How can a small protein grip a surface that mixes greasy aromatic rings with charged and polar groups? Covering the rings shelters them from water, but any charge buried along the way needs a new partner. That is the problem posed by this site on a universal stress protein from Cyanophyceae, approached here with a 63-residue minibinder. All structures and outcomes below come from computation, not experiment.

Target sequence: MYQKILVAIDTSERGKNVFEKALSLAKTNNANLMLLHVLSPEEDNSPLAIPTDFSAPYCDISEVAYKTWQEQWQTFENIGLEVLHSFEKKAKQAEVNVELKQFYGSASRVICKEAKDWQADLIVVGRRGRSGLSEMILGSVSNYVLHHAHCSVLIVQ

Starting binder: NKALEELLEFAEEMKPKFLKHFEDDDDDDDDDEEDEEMKNNYKSHFDQIIDKLKEALKRAEAQ

Predicted complex (target, then binder):
Amino acid sequence: MYQKILVAIDTSERGKNVFEKALSLAKTNNANLMLLHVLSPEEDNSPLAIPTDFSAPYCDISEVAYKTWQEQWQTFENIGLEVLHSFEKKAKQAEVNVELKQFYGSASRVICKEAKDWQADLIVVGRRGRSGLSEMILGSVSNYVLHHAHCSVLIVQ
Amino acid sequence: NKALEELLEFAEEMKPKFLKHFEDDDDDDDDDEEDEEMKNNYKSHFDQIIDKLKEALKRAEAQ
Repeated sequence: MYQKILVAIDTSERGKNVFEKALSLAKTNNANLMLLHVLSPEEDNSPLAIPTDFSAPYCDISEVAYKTWQEQWQTFENIGLEVLHSFEKKAKQAEVNVELKQFYGSASRVICKEAKDWQADLIVVGRRGRSGLSEMILGSVSNYVLHHAHCSVLIVQ
Repeated sequence: NKALEELLEFAEEMKPKFLKHFEDDDDDDDDDEEDEEMKNNYKSHFDQIIDKLKEALKRAEAQ
């Protein structure tokens, strides 16, 4: 049925459930699996927010502020790689062919572009959680992917 | 100031990485204004950061 499955992984605890569903499908279909992590500053809890606070009152940008911003990038990148490698181990143990990619950018755009370039026939994404009074059953990333993907999309709740 | 120079280099390295996946030069999908806004927002944010860092570095050199 499916031959090339791309799954979008985040570093949240829900990312494990999304991965496990994609792995199960890859195993039953004898499909190749791509694990994709996107380092996006626009996500609500991203430590990678672009530092627009380097304003004129902060003209003497301290070495500490610079180092903190770079370290946040390195930390988030490393956490994502650790999750990807952990999932790769599980995929190899299940005898599923697996590839890993990590990119910076808009998660929605990167997912669709990488899926197209890799010729995925299924994209697996999770649903974004709700926050406050703004109840979104479907997050902005999964909504964009549904409208722009060249192939089938599975949204894991 | 070496810290300012390193931060400017970092911002200049990161800008193309965030823009990489908007590489379709011809914009064959003209009905997708979301993509164009997304690309322009990233460009504007990084350009503002880079301009402020260049200005701060220029002021530090004038001392």

Each step makes replacements in the reference, the best design so far, which is initially the starting binder. Residues belong to the binder unless marked as the target's.

## Step 1

Imagine a binder that differs from the reference only by E6K/L7R/Y42F. How would its affinity compare?

Prediction: Lower affinity, so the reference stays. In the reference, Leu7 in helix 1 rests against target Tyr66 and Trp69, while Glu6 has no lasting contact. Tyr42 in helix 2 meets target Pro41 and Ser106 and hydrogen-bonds to target Glu42. The variant cannot be placed reliably. A charge among the rings or the missing hydroxyl could be responsible.

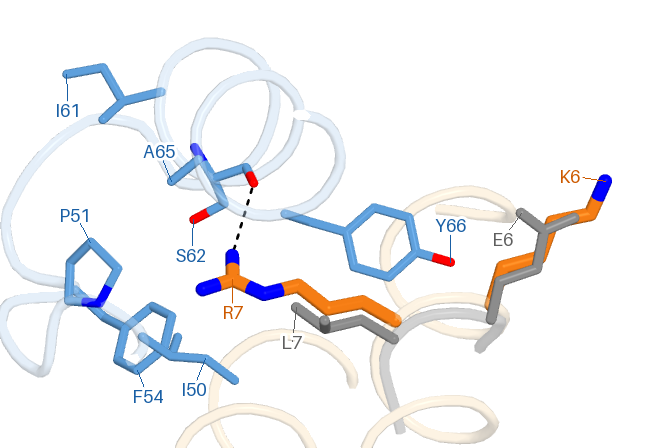
L7R and E6K, with old side chains gray, new ones orange, and target residues including Phe54, Ile61 and Tyr66 blue. Throughout, dashed lines are the polar contacts of just the one model drawn; the text follows the consensus of the predictions, so the two can differ.

## Step 2

What would you expect M38Q to do to binding strength, if anything?

Prediction: Probably nothing, and Met38 is retained. This helix 2 methionine lies against target Ser106 and Tyr144. Glutamine, similarly long and flexible, hydrogen-bonds to that serine instead, which plausibly offsets the lost packing.

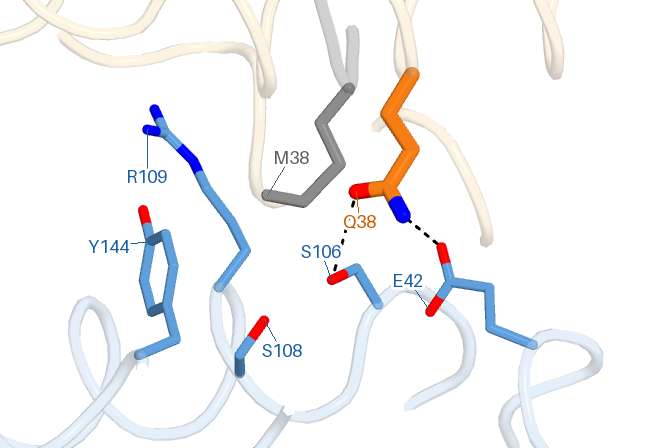
M38Q beside target Ser106, Arg109 and Tyr144.

## Step 3

Would leaving L7W/E34L/Y42N off the panel mean missing a better binder?

Prediction: No, drop it; modelled binding declines sharply, and no dependable binding arrangement emerges. Tryptophan may crowd the space Leu7 fills beside target Tyr66 and Trp69, and asparagine lacks the ring that Tyr42 lays on target Pro41. Glu34 only grazes target Tyr144 to begin with. The individual effects cannot be separated.

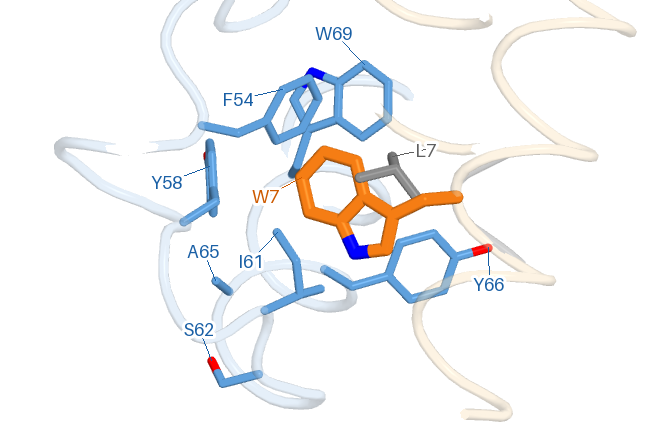
L7W near target Phe54, Tyr66 and Trp69.

## Step 4

Suppose H21N is swapped in. Would that be an upgrade for binding?

Prediction: No, a downgrade, so His21 stays. From the loop between the helices, it touches target Phe103, Val110, Lys113 and Glu114, hydrogen-bonds to that glutamate, and makes a backbone hydrogen bond with target Arg109. The variant's position is uncertain. Asparagine can also donate hydrogen bonds, but probably fills this niche less well than a ring.

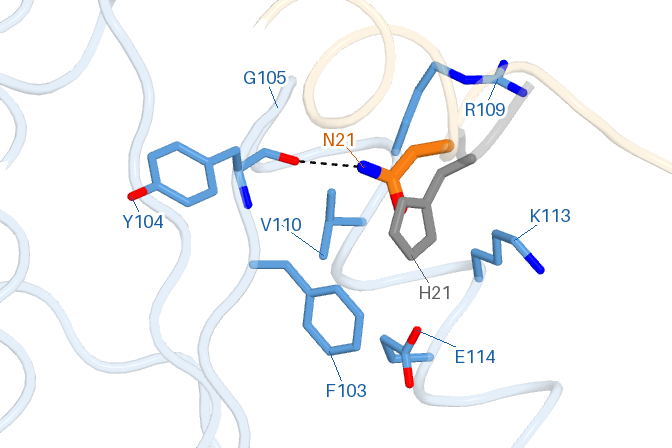
H21N among target Phe103, Val110, Lys113 and Glu114.

## Step 5

With N1Q/H21R/E34H, would you classify binding as increased, decreased or unchanged?

Prediction: Greatly decreased, and the set is discarded. Asn1 has no stable contact and Glu34 hardly reaches target Tyr144, so suspicion falls on losing His21. Arginine could in principle pair with target Glu114, but may be too long for the niche. Without a trustworthy model of the complex, that remains an inference.

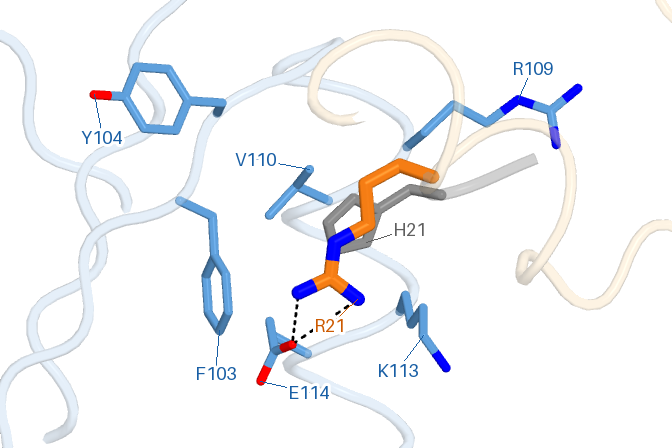
H21R near target Arg109, Lys113 and Glu114.

## Step 6

After M38F, is the binder better or worse than the reference?

Prediction: It binds worse, and Met38 remains. Phenylalanine leaves target Ser106 and Tyr144 for target Glu42. Although Tyr42 gains target Ile50, Asp35 loses its hydrogen bond and packing with target Tyr144, and His21 its backbone bond with target Arg109. Since flexible glutamine is tolerated here, the rigid ring seems to unsettle its surroundings.

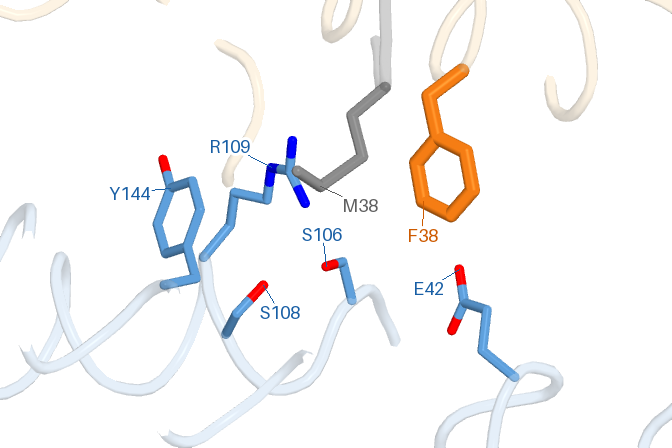
M38F beside target Glu42, Ser106 and Tyr144.

## Step 7

Picture the reference with only K17Q/F18D changed. How would its affinity compare?

Prediction: Far lower, so neither replacement is kept. Lys17 leans on target Tyr104, and its helix 1 neighbour Phe18 nestles among target Pro41, Trp73, Tyr104 and Gly105. The variant has no reliable placement. Putting a small, charged aspartate into that largely nonpolar hollow is the likelier cause, though it is not tested alone.

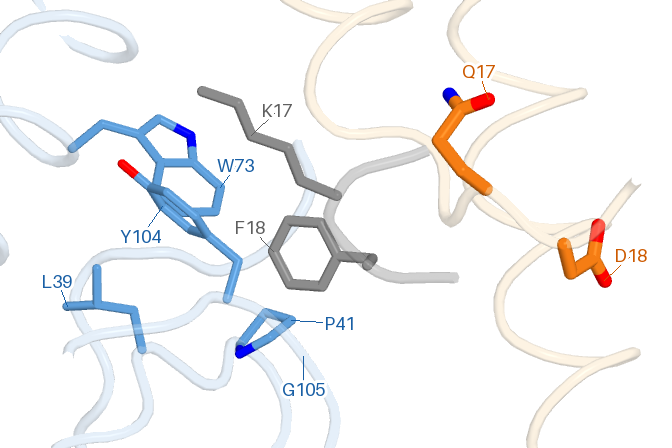
F18D and K17Q, laid onto the earlier design's pose, near target Pro41, Trp73 and Tyr104.

## Step 8

What effect, if any, would you expect K52H to have on binding?

Prediction: It probably strengthens it, and this becomes the reference. Lys52 in helix 2 only brushes target Phe54, whereas histidine settles against it, presumably because a flat ring suits an aromatic neighbour better than a mobile, charged chain does. Leu4 also gains contact with target Glu63, and Ile49 with target Tyr66.

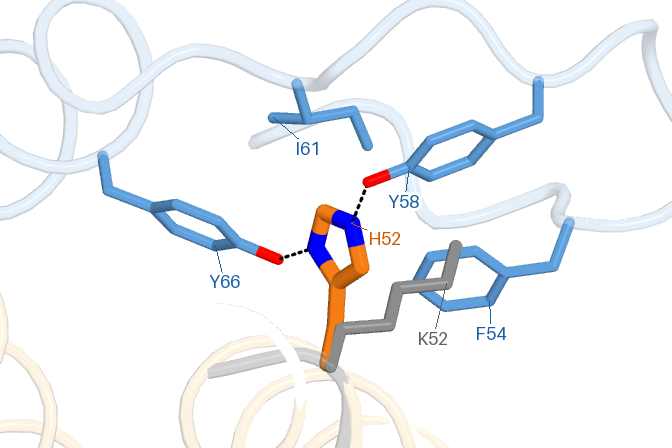
K52H, with the old binder laid onto the new pose, near target Phe54, Ile61 and Tyr66.

## Step 9

If F18Y/Y42F/I49V were left out, would a better binder be missed?

Prediction: No, computed binding falls steeply, and the reference stands. Tyr18 keeps the partners of Phe18, and Phe42 keeps those of Tyr42 while adding target Glu42. Val49, however, loses isoleucine's hold on target Tyr66 and Trp69, and Lys20 leaves target Phe103. Shortening residue 49 or burying a hydroxyl at 18 may matter, but the contacts explain so large a loss only partly.

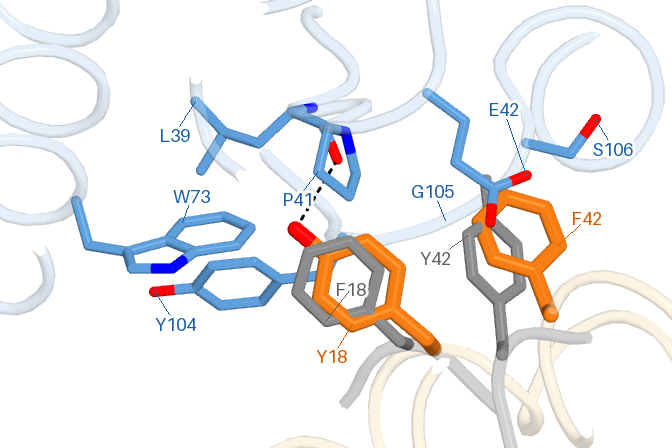
F18Y and Y42F around target Pro41, Glu42, Trp73 and Tyr104.

## Step 10

Suppose D25M/Y42L/I49V goes in. Is that an upgrade?

Prediction: No, a downgrade, and it is not adopted. Loop residue 25 gives up a salt bridge with target Arg109. Leu42 abandons target Pro41, Gly105 and Ser106, and Val49 keeps target Tyr66 but not Trp69. Phe22 and Met38 gain contacts while Met14, Lys20 and His21 lose some. The smaller side chains at 42 and 49 may leave the interface underfilled.

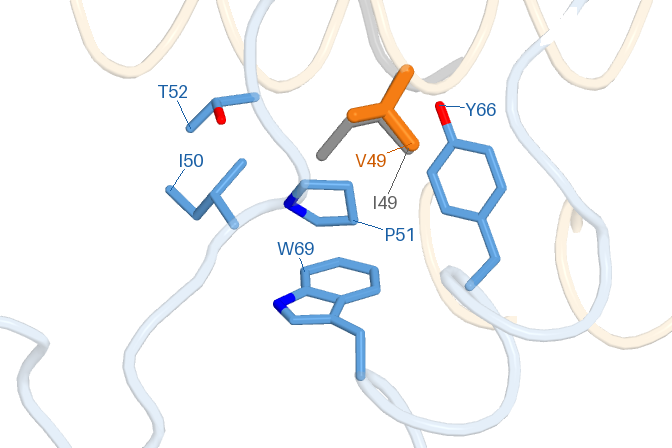
I49V near target Ile50, Tyr66 and Trp69.

## Step 11

Does H52W leave binding increased, decreased or unchanged?

Prediction: Decreased, so His52 stays. Tryptophan lies against target Ser62 and Tyr66 instead of target Phe54. Farther off, Met38 picks up target Tyr144 and Tyr42 loses target Gly105. With histidine ahead of both lysine and tryptophan, this position appears to suit a compact ring.

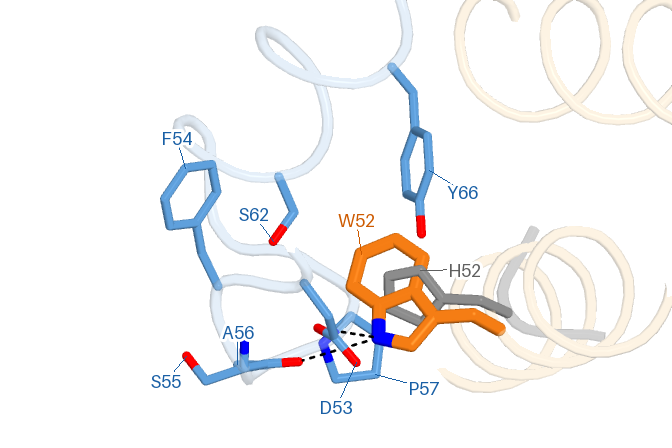
H52W among target Phe54, Ser62 and Tyr66.

## Step 12

After A11L/D35E/L53Y, does the design bind better or worse than the reference?

Prediction: Worse, and the reference holds. Leu11 touches target Trp69, as alanine does. Glu35 preserves the salt bridge with target Arg109 but not the hydrogen bond to target Tyr144, perhaps because it is longer. Tyr53 loses leucine's contact with target Tyr66, and Leu4 and Leu7 shed contacts along the same target helix. No single replacement can be blamed.

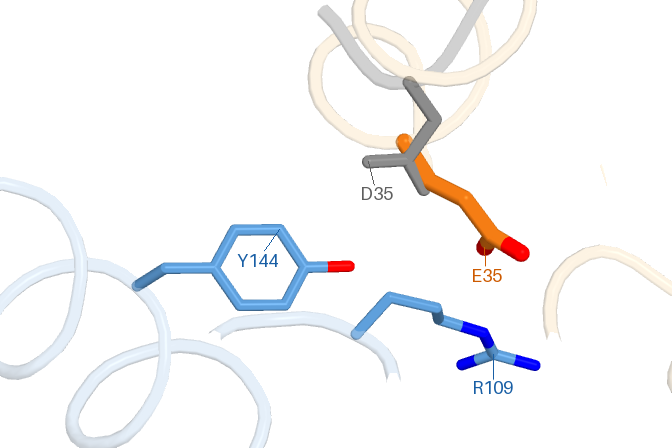
D35E beside target Arg109 and Tyr144.

## Step 13

Imagine a version differing only by F22Y/H45Y. How would its affinity compare?

Prediction: Higher than the reference, which it now replaces. His45 in helix 2 scarcely reaches target Thr52, but Tyr45 contacts target Ala49 and hydrogen-bonds to target Trp69. Residue 22 rests on target Arg109 either way, and Asp31 gains a salt bridge to that arginine. Tyrosine's longer reach at 45 is a plausible explanation, although neither replacement is tested separately.

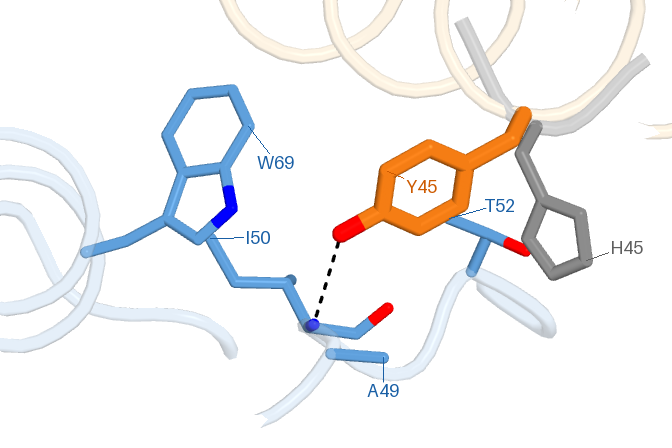
H45Y near target Ala49, Thr52 and Trp69.

## Step 14

How would you expect Q48G/A56M/L57I to affect binding strength?

Prediction: They probably strengthen it, and all three enter the reference. Late in helix 2, Met56 reaches target Glu63 and Tyr66, where alanine has no steady partner. Gly48 gives up most of glutamine's contact with target Phe54, and residue 57 stays off the interface. The long, pliable methionine may outweigh that loss, but the gain belongs to the set.

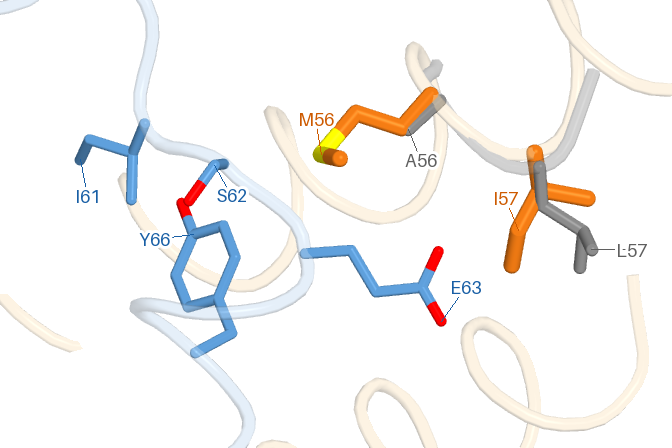
A56M and L57I, with target Glu63 and Tyr66.

## Step 15

Would skipping F18L/K20N/D35Y mean overlooking a better binder?

Prediction: No, expected binding is much weaker, so the set is dropped. Leu18 retains target Pro41 and Trp73 but misses target Tyr104 and Gly105. Asn20 loses lysine's contact with target Phe103. Tyr35 still touches target Arg109, but without aspartate's salt bridge or its hydrogen bond to target Tyr144. His21 and Asp31 also lose their bonds to that arginine. Reduced reach and lost charge pairing probably add up.

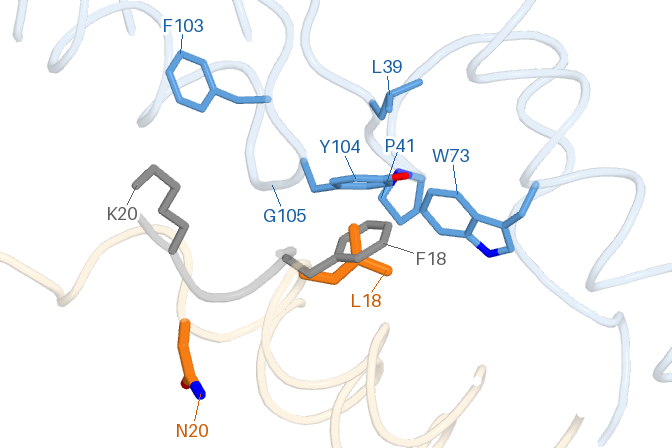
F18L and K20N near target Trp73, Phe103 and Tyr104.

## Step 16

Suppose the binder carries K20F/F46Q. Would that upgrade binding?

Prediction: No, it is a large downgrade and is set aside. Phe20 might seem a natural partner for target Phe103, yet it fails to keep the contact lysine makes. Gln46 only skims target Trp69, which Phe46 packs against. His21 also loses target Phe103 and its hydrogen bonds with target Arg109 and Glu114. New contacts at Tyr22 and Tyr45 apparently cannot compensate.

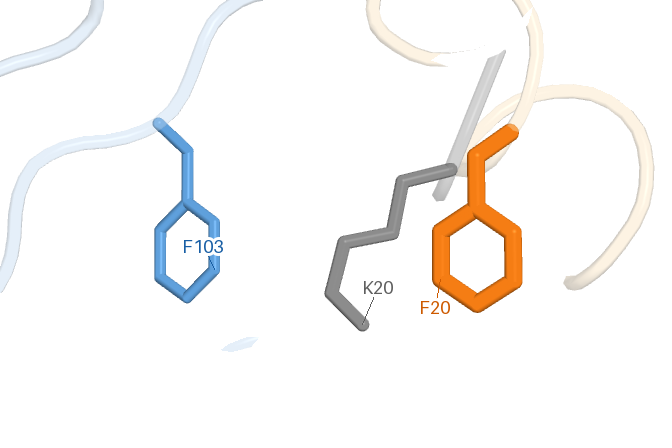
K20F beside target Phe103.

## Step 17

How would you classify binding after H21Y: increased, decreased or unchanged?

Prediction: Decreased, and histidine is kept. Tyrosine still hydrogen-bonds to target Glu114 and touches target Arg109, Val110 and Lys113, but loses target Phe103 and the backbone bond to the arginine. Lys20, Asp31 and Asp35 lose contacts too, although Phe10 gains target Trp73. Together with the asparagine and arginine variants, this suggests a niche matched to histidine's size and shape.

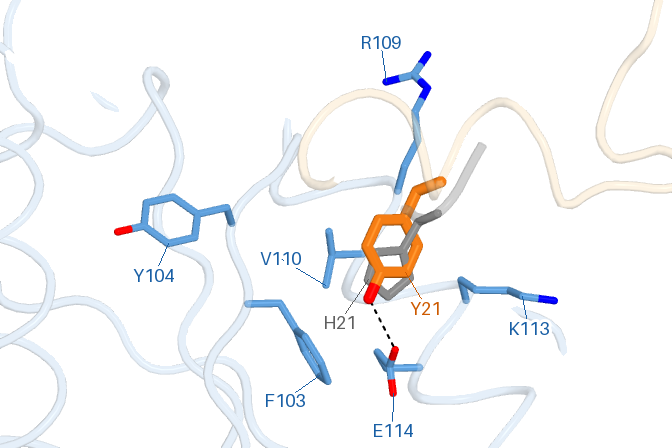
H21Y among target Phe103, Arg109, Val110 and Glu114.

## What the predictions favor

The best design comes from step 14, carries F22Y/H45Y/Q48G/K52H/A56M/L57I, and is predicted to bind far better than the starting binder, with a confidently modelled interface.

Final sequence: NKALEELLEFAEEMKPKFLKHYEDDDDDDDDDEEDEEMKNNYKSYFDGIIDHLKEMIKRAEAQ

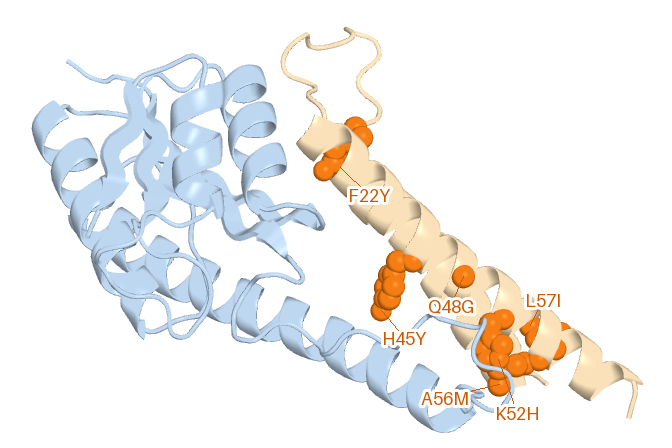
The final complex, with the target pale blue, the binder pale orange, and side chains that differ from the start as orange spheres.

The predictions favor broad coverage of the target's aromatic rings. Helix 1 supplies nonpolar Leu7, Phe10, Met14 and Phe18 across target Tyr66, Trp69, Trp73 and Tyr104. Helix 2 adds Phe46, Ile49, Leu53 and a long Met56 around target Tyr66 and Trp69. Rings that both pack and hydrogen-bond complete this face: tyrosines at 42 and 45, and a compact histidine at 52.

On the charged side, the models favor histidine at 21 beside target Glu114, and a short acid at 35 linking target Arg109 and Tyr144, supported by Asp31. Position 38 accepts flexible methionine or glutamine.

Single replacements argue against asparagine or tyrosine at 21, phenylalanine at 38 and tryptophan at 52. Less certainly, because the changes come in groups, the predictions also favor avoiding charge or extra bulk at 7, any departure from Phe18 or Asp35, and smaller side chains at 42, 46 and 49.